# A nanobody against a phage head-tail adaptor

The nanobody covered a patch of strands and flanking loops on its target, a putative SPP1-family phage head-tail adaptor. All structures and outcomes described here were computed, and none was measured.

Target sequence: MKKIGGNIDAVLQTRDGFTRNEIGEKIINWKDTAYLKGYIDYSTGESQYTNYDRKLQESTHVFTCDYCKDADIEAENARLIVKGKRYDVILIDNPMELNYQLEIFLKYSGVQRNGK

Starting nanobody: EVQLVESGGGLVQPGGSLRLSCAASGFTVSSFFMGWFRQAPGQEREFVALITRAGSTKDYEDSAKGRFTISRDNAKNTVYLQMNSLKPEDTGVYFCAASRFPGPPGDEEQYWGQGTQVTVSS

The two are predicted to dock like this:
């Protein structure tokens, strides 16, 4: 077994400033930071209750993929788009810092509409 | 002790079906990525199918898509491979595997059964 591969495409996005609409509301700009291929799954009860901090207990899903340097970032202001669904990134973990794979812990936040 | 025991192999004619079983002990199948691999004589072991820890994603090698289905029964701690429309090219020893991650092996990351023979021949 060499690479994870996977059959689920995902786009990792990060905030890239904002624009204002006609009524002065801030519209957050998102940029595509990495294109990933891997597996998405529900968070298991055992994983949710290990030695992780309180935020990891809120994760609903986990995305597992091959290591990608562009995706090895801090989770602040990051989201993952998978099959038209939007997930907030709780944590991006590089197990044992070995650069073989990433585990991206997610909280489902809605359906992606108009790139927003 | 972790153990995986495959069963359900046999001799079948082309176009036939078989259901392989992988009974696990020493761990819970829903805590691992579970997979099936096959090995023909003189060849390397190749990926056939995978099911994720909670089961929300399944993956198959190209020739198995539409013909094979991986599934599991958590109550029996058992993983299955339903194989339909079998071809002579499917002949080989089928191995069940368990891994915490589907990537490269590390410490205690992969367990294998002893395999079950599948032969597709007239």

The binder's CDR2 loop lay against target strand residues N7, I8 and Y39 to Y42, with CDR1 alongside. CDR3 reached the target's N-terminus and the region from P95 to E103. Each mutant was built from the running best and ranked against it.

## CDR2 and the target strands

The T57->N mutant was predicted to bind more tightly than the starting design. Like threonine, asparagine rested against target I8 and Y39 and hydrogen-bonded to the I40 backbone. Its amide added a bond to target N7, which may explain the gain, although binder S56 lost its own bond to I40. This mutant became the running best.

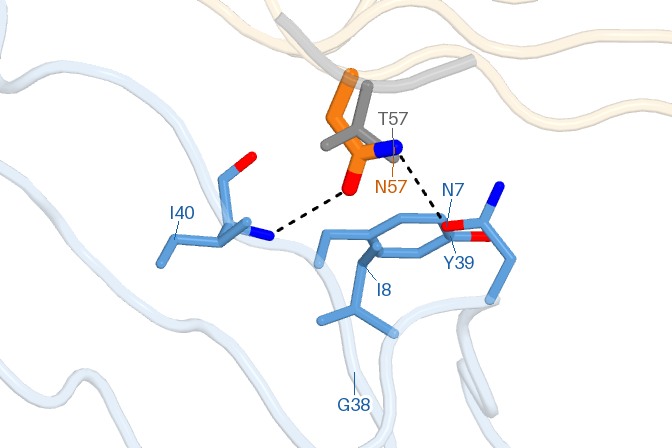
T57->N beside target N7, I8, Y39 and I40, with the old side chain gray, the new one orange and target residues blue. Each close-up shows one of several predicted models, with close polar atoms joined by dashes; the text follows the consensus of the predictions, so the two can differ.

N57->Q read as a probable loss in predicted affinity. Glutamine carries the same amide on a longer arm and kept the same partners, while binder F47 gained contact with target K2. The contacts did not explain the loss, and N57 stayed.

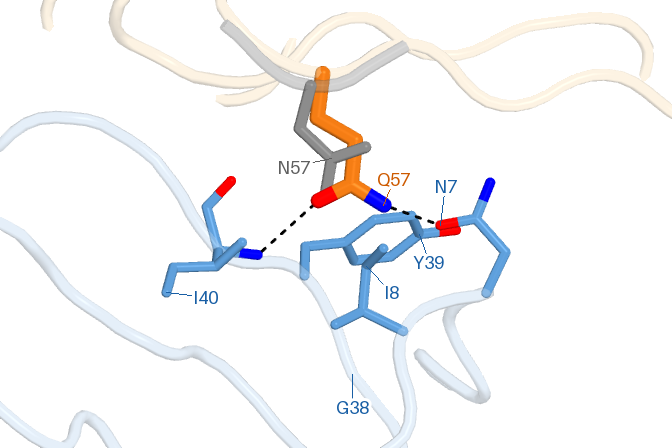
N57->Q beside target N7, I8, Y39 and I40.

In terms of modelled binding, R53->K with A54->Q was neither a gain nor a loss. Lysine lacked arginine's salt bridge to target E103, while glutamine added packing against target D41 to the existing Y42 contact. Both positions kept their backbone bonds to D41. The effects may have cancelled, and neither replacement was kept.

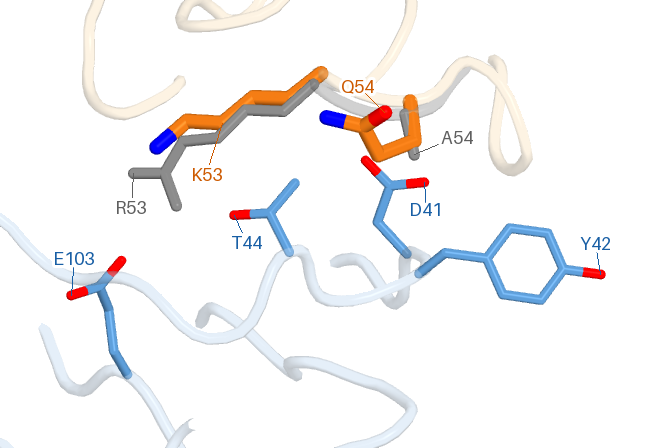
R53->K and A54->Q near target D41, Y42, T44 and E103.

With N57->I, K58->H and P102->G, predicted binding fell sharply. The mutant could not be placed reliably on the target, so its contacts were unknown. Isoleucine cannot form asparagine's side-chain hydrogen bonds, and glycine removes the proline ring that had met target I4, Y39 and T64. Binder K58 had held target N7 through its backbone, making that replacement harder to judge.

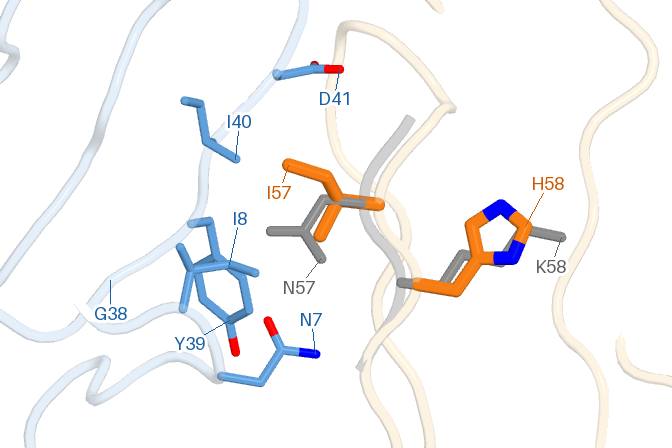
N57->I and K58->H overlaid on the earlier pose, near target N7, I8 and G38 to D41.

## The CDR3 margin and the area around target Y39

The Q110->D mutant was expected to bind about as tightly as the running best. Neither side chain made a lasting target contact in this setting. Binder F101 picked up a contact with target Y49 to no evident benefit, and the replacement was set aside.

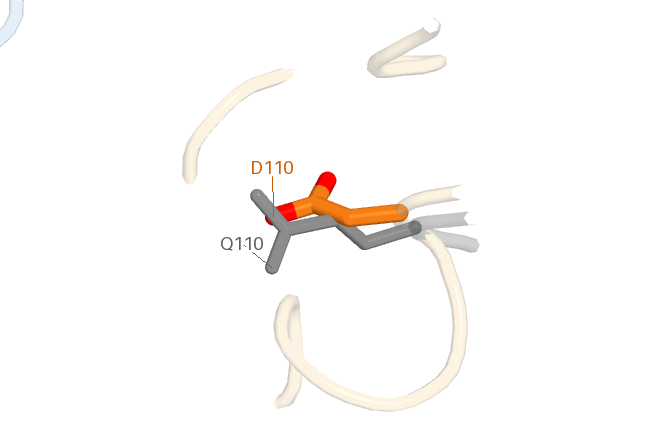
Q110->D, with no target residue near enough to draw.

F33->V with P105->V came out as a large loss in predicted affinity, with no dependable binding pose. Binder F33 had leaned on target Y39, whereas P105 only grazed target M1. Removing the aromatic ring could have left a gap, though losing proline's constraint on CDR3 might also have mattered.

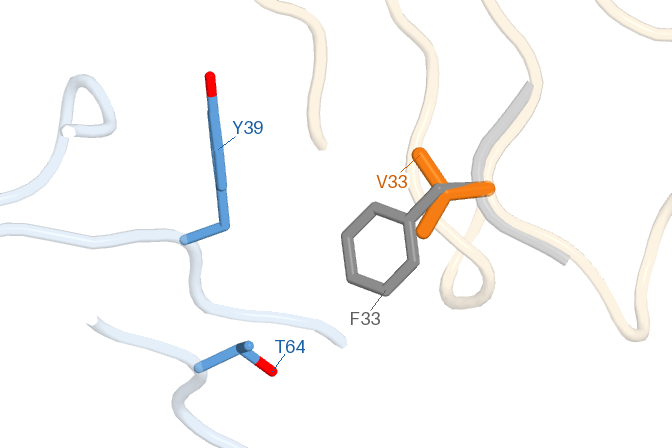
F33->V overlaid on the earlier pose, near target Y39 and T64.

For computed binding, L50->F with N57->L was a long step backward, and the model settled on no clear complex. Both original residues had touched target Y39. Phenylalanine may have crowded that ring, and leucine, though similar to asparagine in size, cannot supply its bonds to target N7 and I40.

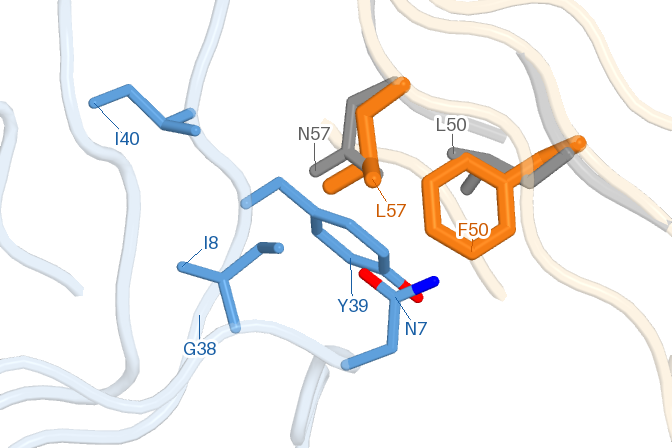
L50->F and N57->L overlaid on the earlier pose, near target N7, I8, Y39 and I40.

## The flanking target loops

With A54->K and P104->Y, predicted binding went up. Lysine kept the backbone bond to target D41 and extended the packing from Y42 to D41 and T44. Proline had only brushed target M1 and I4, whereas tyrosine lay against target M96, L98 and Y100, a largely hydrophobic patch suited to a bigger side chain.

Elsewhere, binder S56 regained its bond to target I40, F101 met target M96 and P105 met target Y100, while P102 left target T64. Broader packing probably helped, but neither replacement could be credited alone. Both joined N57 in the running best.

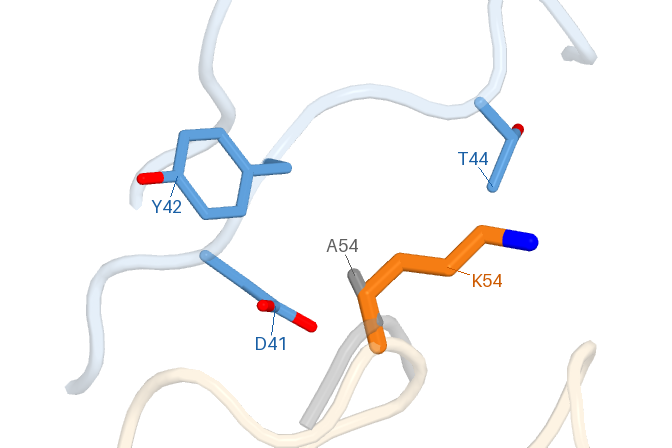
A54->K beside target D41, Y42 and T44.

The mutant carrying N57->I and F101->Q was predicted to bind far less tightly, and its placement was uncertain. It put a nonpolar group where binder N57 had made hydrogen bonds, and a polar one where binder F101 had nestled against target P95, M96 and Q101. Either mismatch could have been responsible.

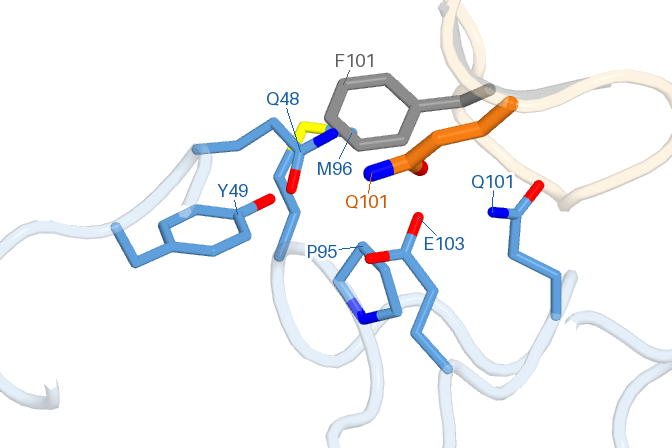
Binder F101->Q overlaid on the earlier pose, near target Y49, P95, M96 and Q101.

## The strand face from target N7 to D41

S31->L, F33->L and T52->N together read as a heavy loss in predicted affinity and gave no trustworthy pose. In the running best, S31 had no persistent partner, F33 touched target Y39 and T64, and T52 sat against target Y39 while hydrogen-bonding to D41. Reshaping the last two binder positions plausibly spoiled a close fit.

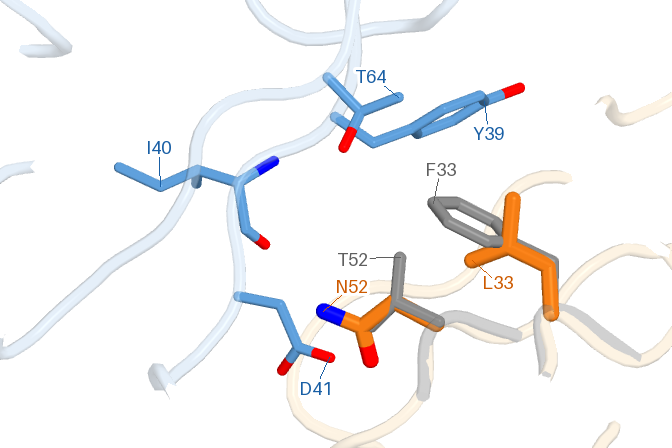
F33->L and T52->N overlaid on the earlier pose, near target Y39, I40, D41 and T64.

In terms of modelled binding, K54->R with D59->L was a major setback, leaving the complex unresolved. Arginine preserved the positive charge near target D41. Leucine was the more drastic change, removing a carboxylate that had hydrogen-bonded to target N7 and Y39, so it seemed the likelier cause.

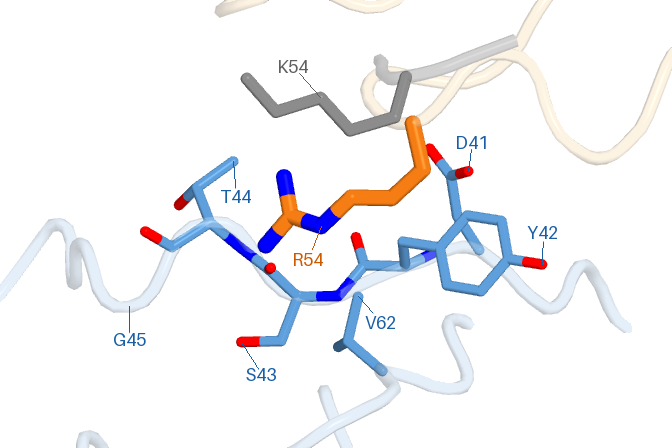
K54->R overlaid on the earlier pose, near target D41, Y42, T44 and V62.

With D59->L and Y104->W, expected binding dropped steeply, again without a reliable pose. Tryptophan might have fitted poorly where tyrosine had met target M96, L98 and Y100. The recurrence of D59->L strengthened the suspicion that aspartate's bonds mattered, without isolating their effect.

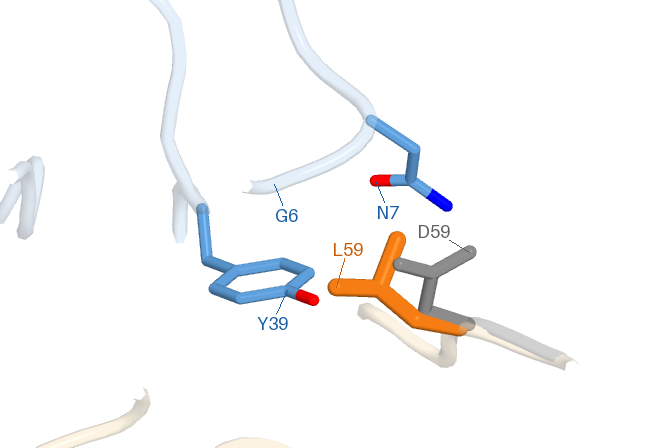
D59->L overlaid on the earlier pose, near target G6, N7 and Y39.

The N57->Q mutant, now in the presence of K54 and Y104, was predicted to bind far less tightly than the running best. Glutamine touched target I8 and I40 but lost the Y39 contact and the hydrogen bonds to N7 and the I40 backbone. Binder D59 also lost its bond to target N7. One extra methylene apparently disturbed a shared polar network.

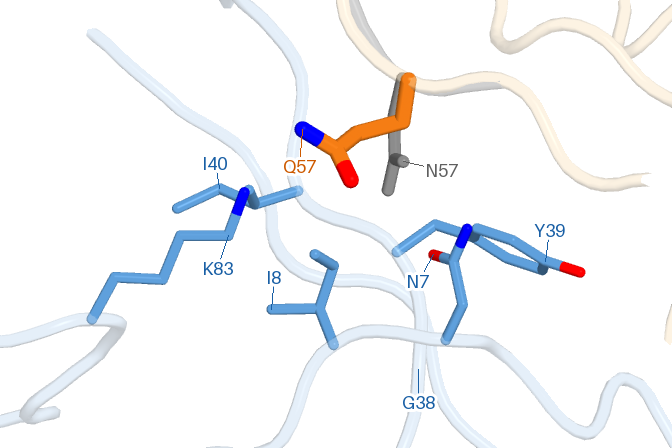
N57->Q beside target N7, I8, Y39, I40 and K83.

R53->K with D59->G amounted to a large loss in computed affinity, and no convincing complex emerged. Arginine's salt bridge to target E103 was at stake, and glycine had no side chain to bond with target N7 or Y39. Since R53->K had been tolerated in an earlier pair, suspicion again fell on binder position 59.

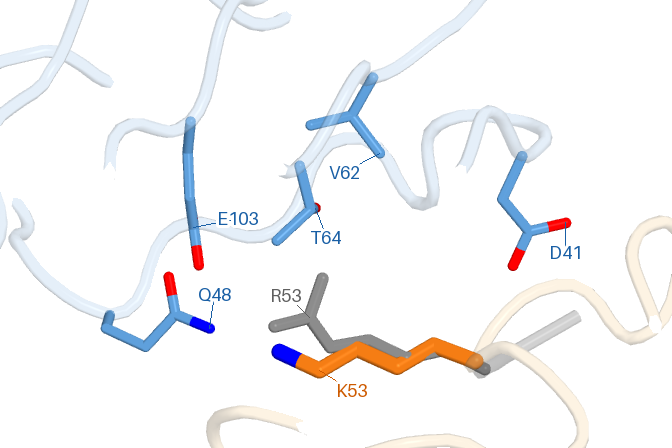
R53->K overlaid on the earlier pose, near target D41, Q48, T64 and E103.

## The target's N-terminus and neighbouring surfaces

For predicted binding, the combination of F33->Y, G55->Q and P102->N was a big step backward, with no secure pose to inspect. It added a hydroxyl to the ring facing target Y39 and T64, put bulk where glycine had skimmed target D41, and removed the proline against target I4. Crowding or altered loop shape could have contributed.

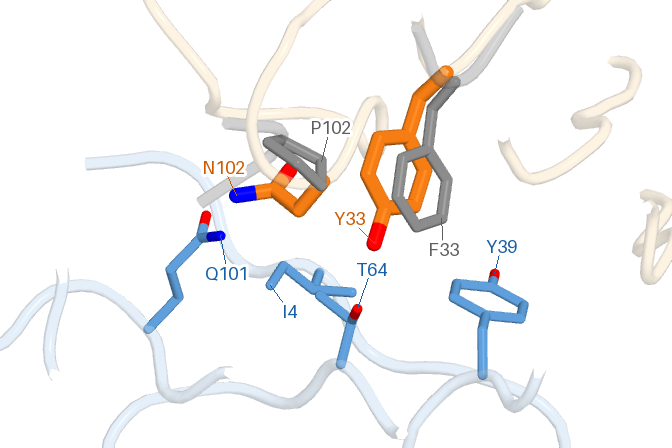
F33->Y and P102->N overlaid on the earlier pose, near target I4, Y39, T64 and Q101.

With V29->F, Y104->L and Q110->D, modelled binding rose. Leucine retained tyrosine's contacts with target M96, L98 and Y100, suggesting that this patch did not require an aromatic ring. Aspartate formed a salt bridge with target K2, where glutamine had lacked a regular partner. Binder position 29 made no consistent contact before or after.

The salt bridge was an appealing explanation, but Q110->D alone had earlier formed no such bridge and made little difference. Any benefit from it probably depended on its surroundings. All three replacements entered the running best.

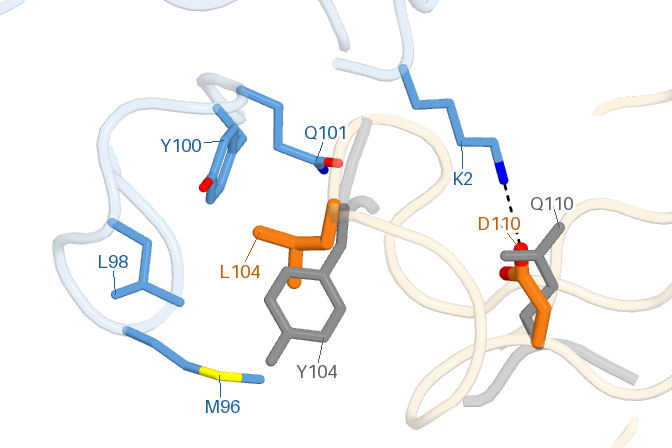
Y104->L and Q110->D beside target K2, M96, L98 and Y100.

The mutant with T52->V, G55->S and N57->S was expected to bind much less tightly. Valine preserved threonine's packing but lacked the hydroxyl that had bonded to target D41. Serine at 57 kept its hold on target Y39 and I40 but lost N7 and I8, while position 55 still hardly met the target. The missing interactions at binder positions 52 and 57 offered the likeliest explanation.

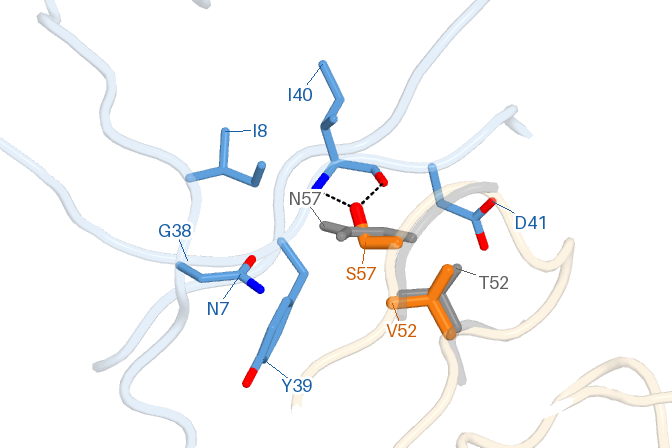
T52->V and N57->S beside target N7, I8, Y39, I40 and D41.

F33->L, P102->R and P105->S read as a severe loss in predicted affinity, and the binder's position became uncertain. F33 had contacted target Y39 and T64, P102 had touched target I4 and made a backbone bond to K2, and P105 had rested on target Y100. Losing both prolines may have loosened CDR3, while leucine may have filled the aromatic site poorly.

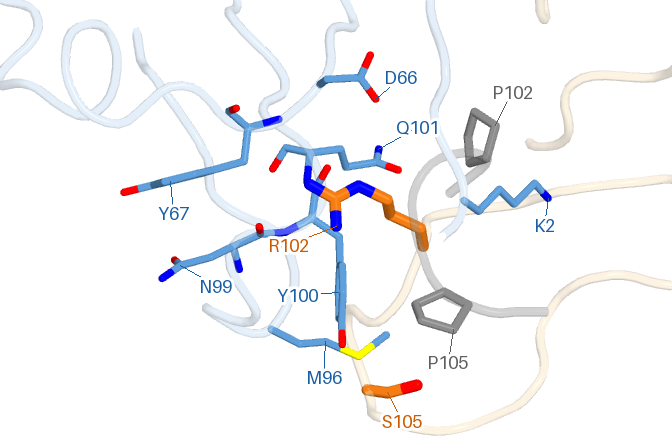
P102->R and P105->S overlaid on the earlier pose, near target K2, M96, Y100 and Q101.

In terms of computed binding, K54->G with N57->Q fell far behind the running best and yielded no reliable pose. Glycine removed the side chain that had lain along target D41, Y42 and T44. Glutamine, already unfavorable on its own, may again have upset the bonds to target N7 and I40.

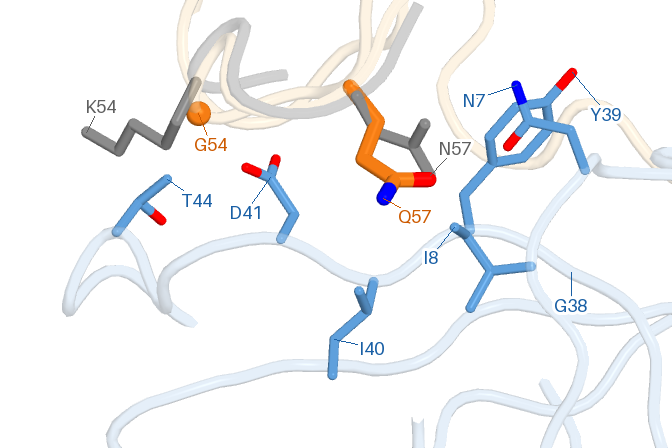
K54->G and N57->Q near target N7, Y39, I40, D41 and T44.

## The whole interface

The best design overall carried V29->F, A54->K, T57->N, P104->L and Q110->D. Its predicted binding ranked far above that of the start, and its interface was modelled with confidence.

Final nanobody: EVQLVESGGGLVQPGGSLRLSCAASGFTFSSFFMGWFRQAPGQEREFVALITRKGSNKDYEDSAKGRFTISRDNAKNTVYLQMNSLKPEDTGVYFCAASRFPGLPGDEEDYWGQGTQVTVSS

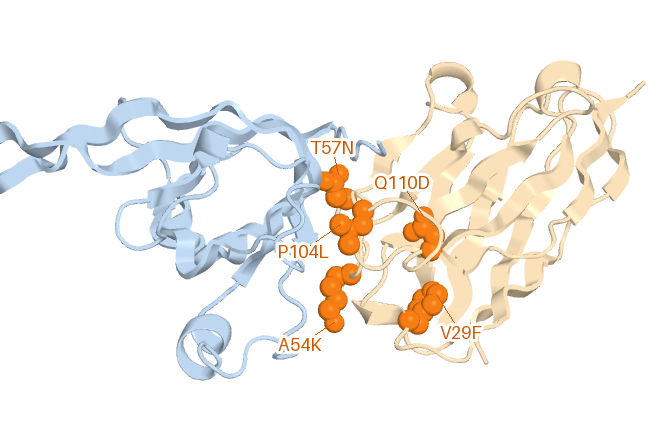
The final complex, with the target pale blue, the binder pale orange and side chains that differ from the start as orange spheres.

On the target strands, the predictions favored closely fitted polar side chains from CDR2: T52 bonding to target D41, N57 linking target N7 with the I40 backbone, and D59 bonding to target N7 and Y39. Binder F33 and L50 supplied nonpolar packing around Y39. Binder S56 and the long side chain of K54 covered target D41 and Y42, while R53 paired with target E103, though that bridge appeared dispensable in one mutant.

On the target loops, they favored hydrophobic side chains at binder positions 101 and 104 against the stretch from P95 to Q101, with tyrosine or leucine serving at 104. An acidic residue at binder position 110 could reach target K2 in a suitable setting.

The predictions argued most directly against lengthening binder N57 to glutamine. They also disfavored mutants that removed the hydrogen-bonding groups at binder positions 52, 57 or 59, or replaced F33, G55, P102 or P105, although those warnings rested on replacements made in combination.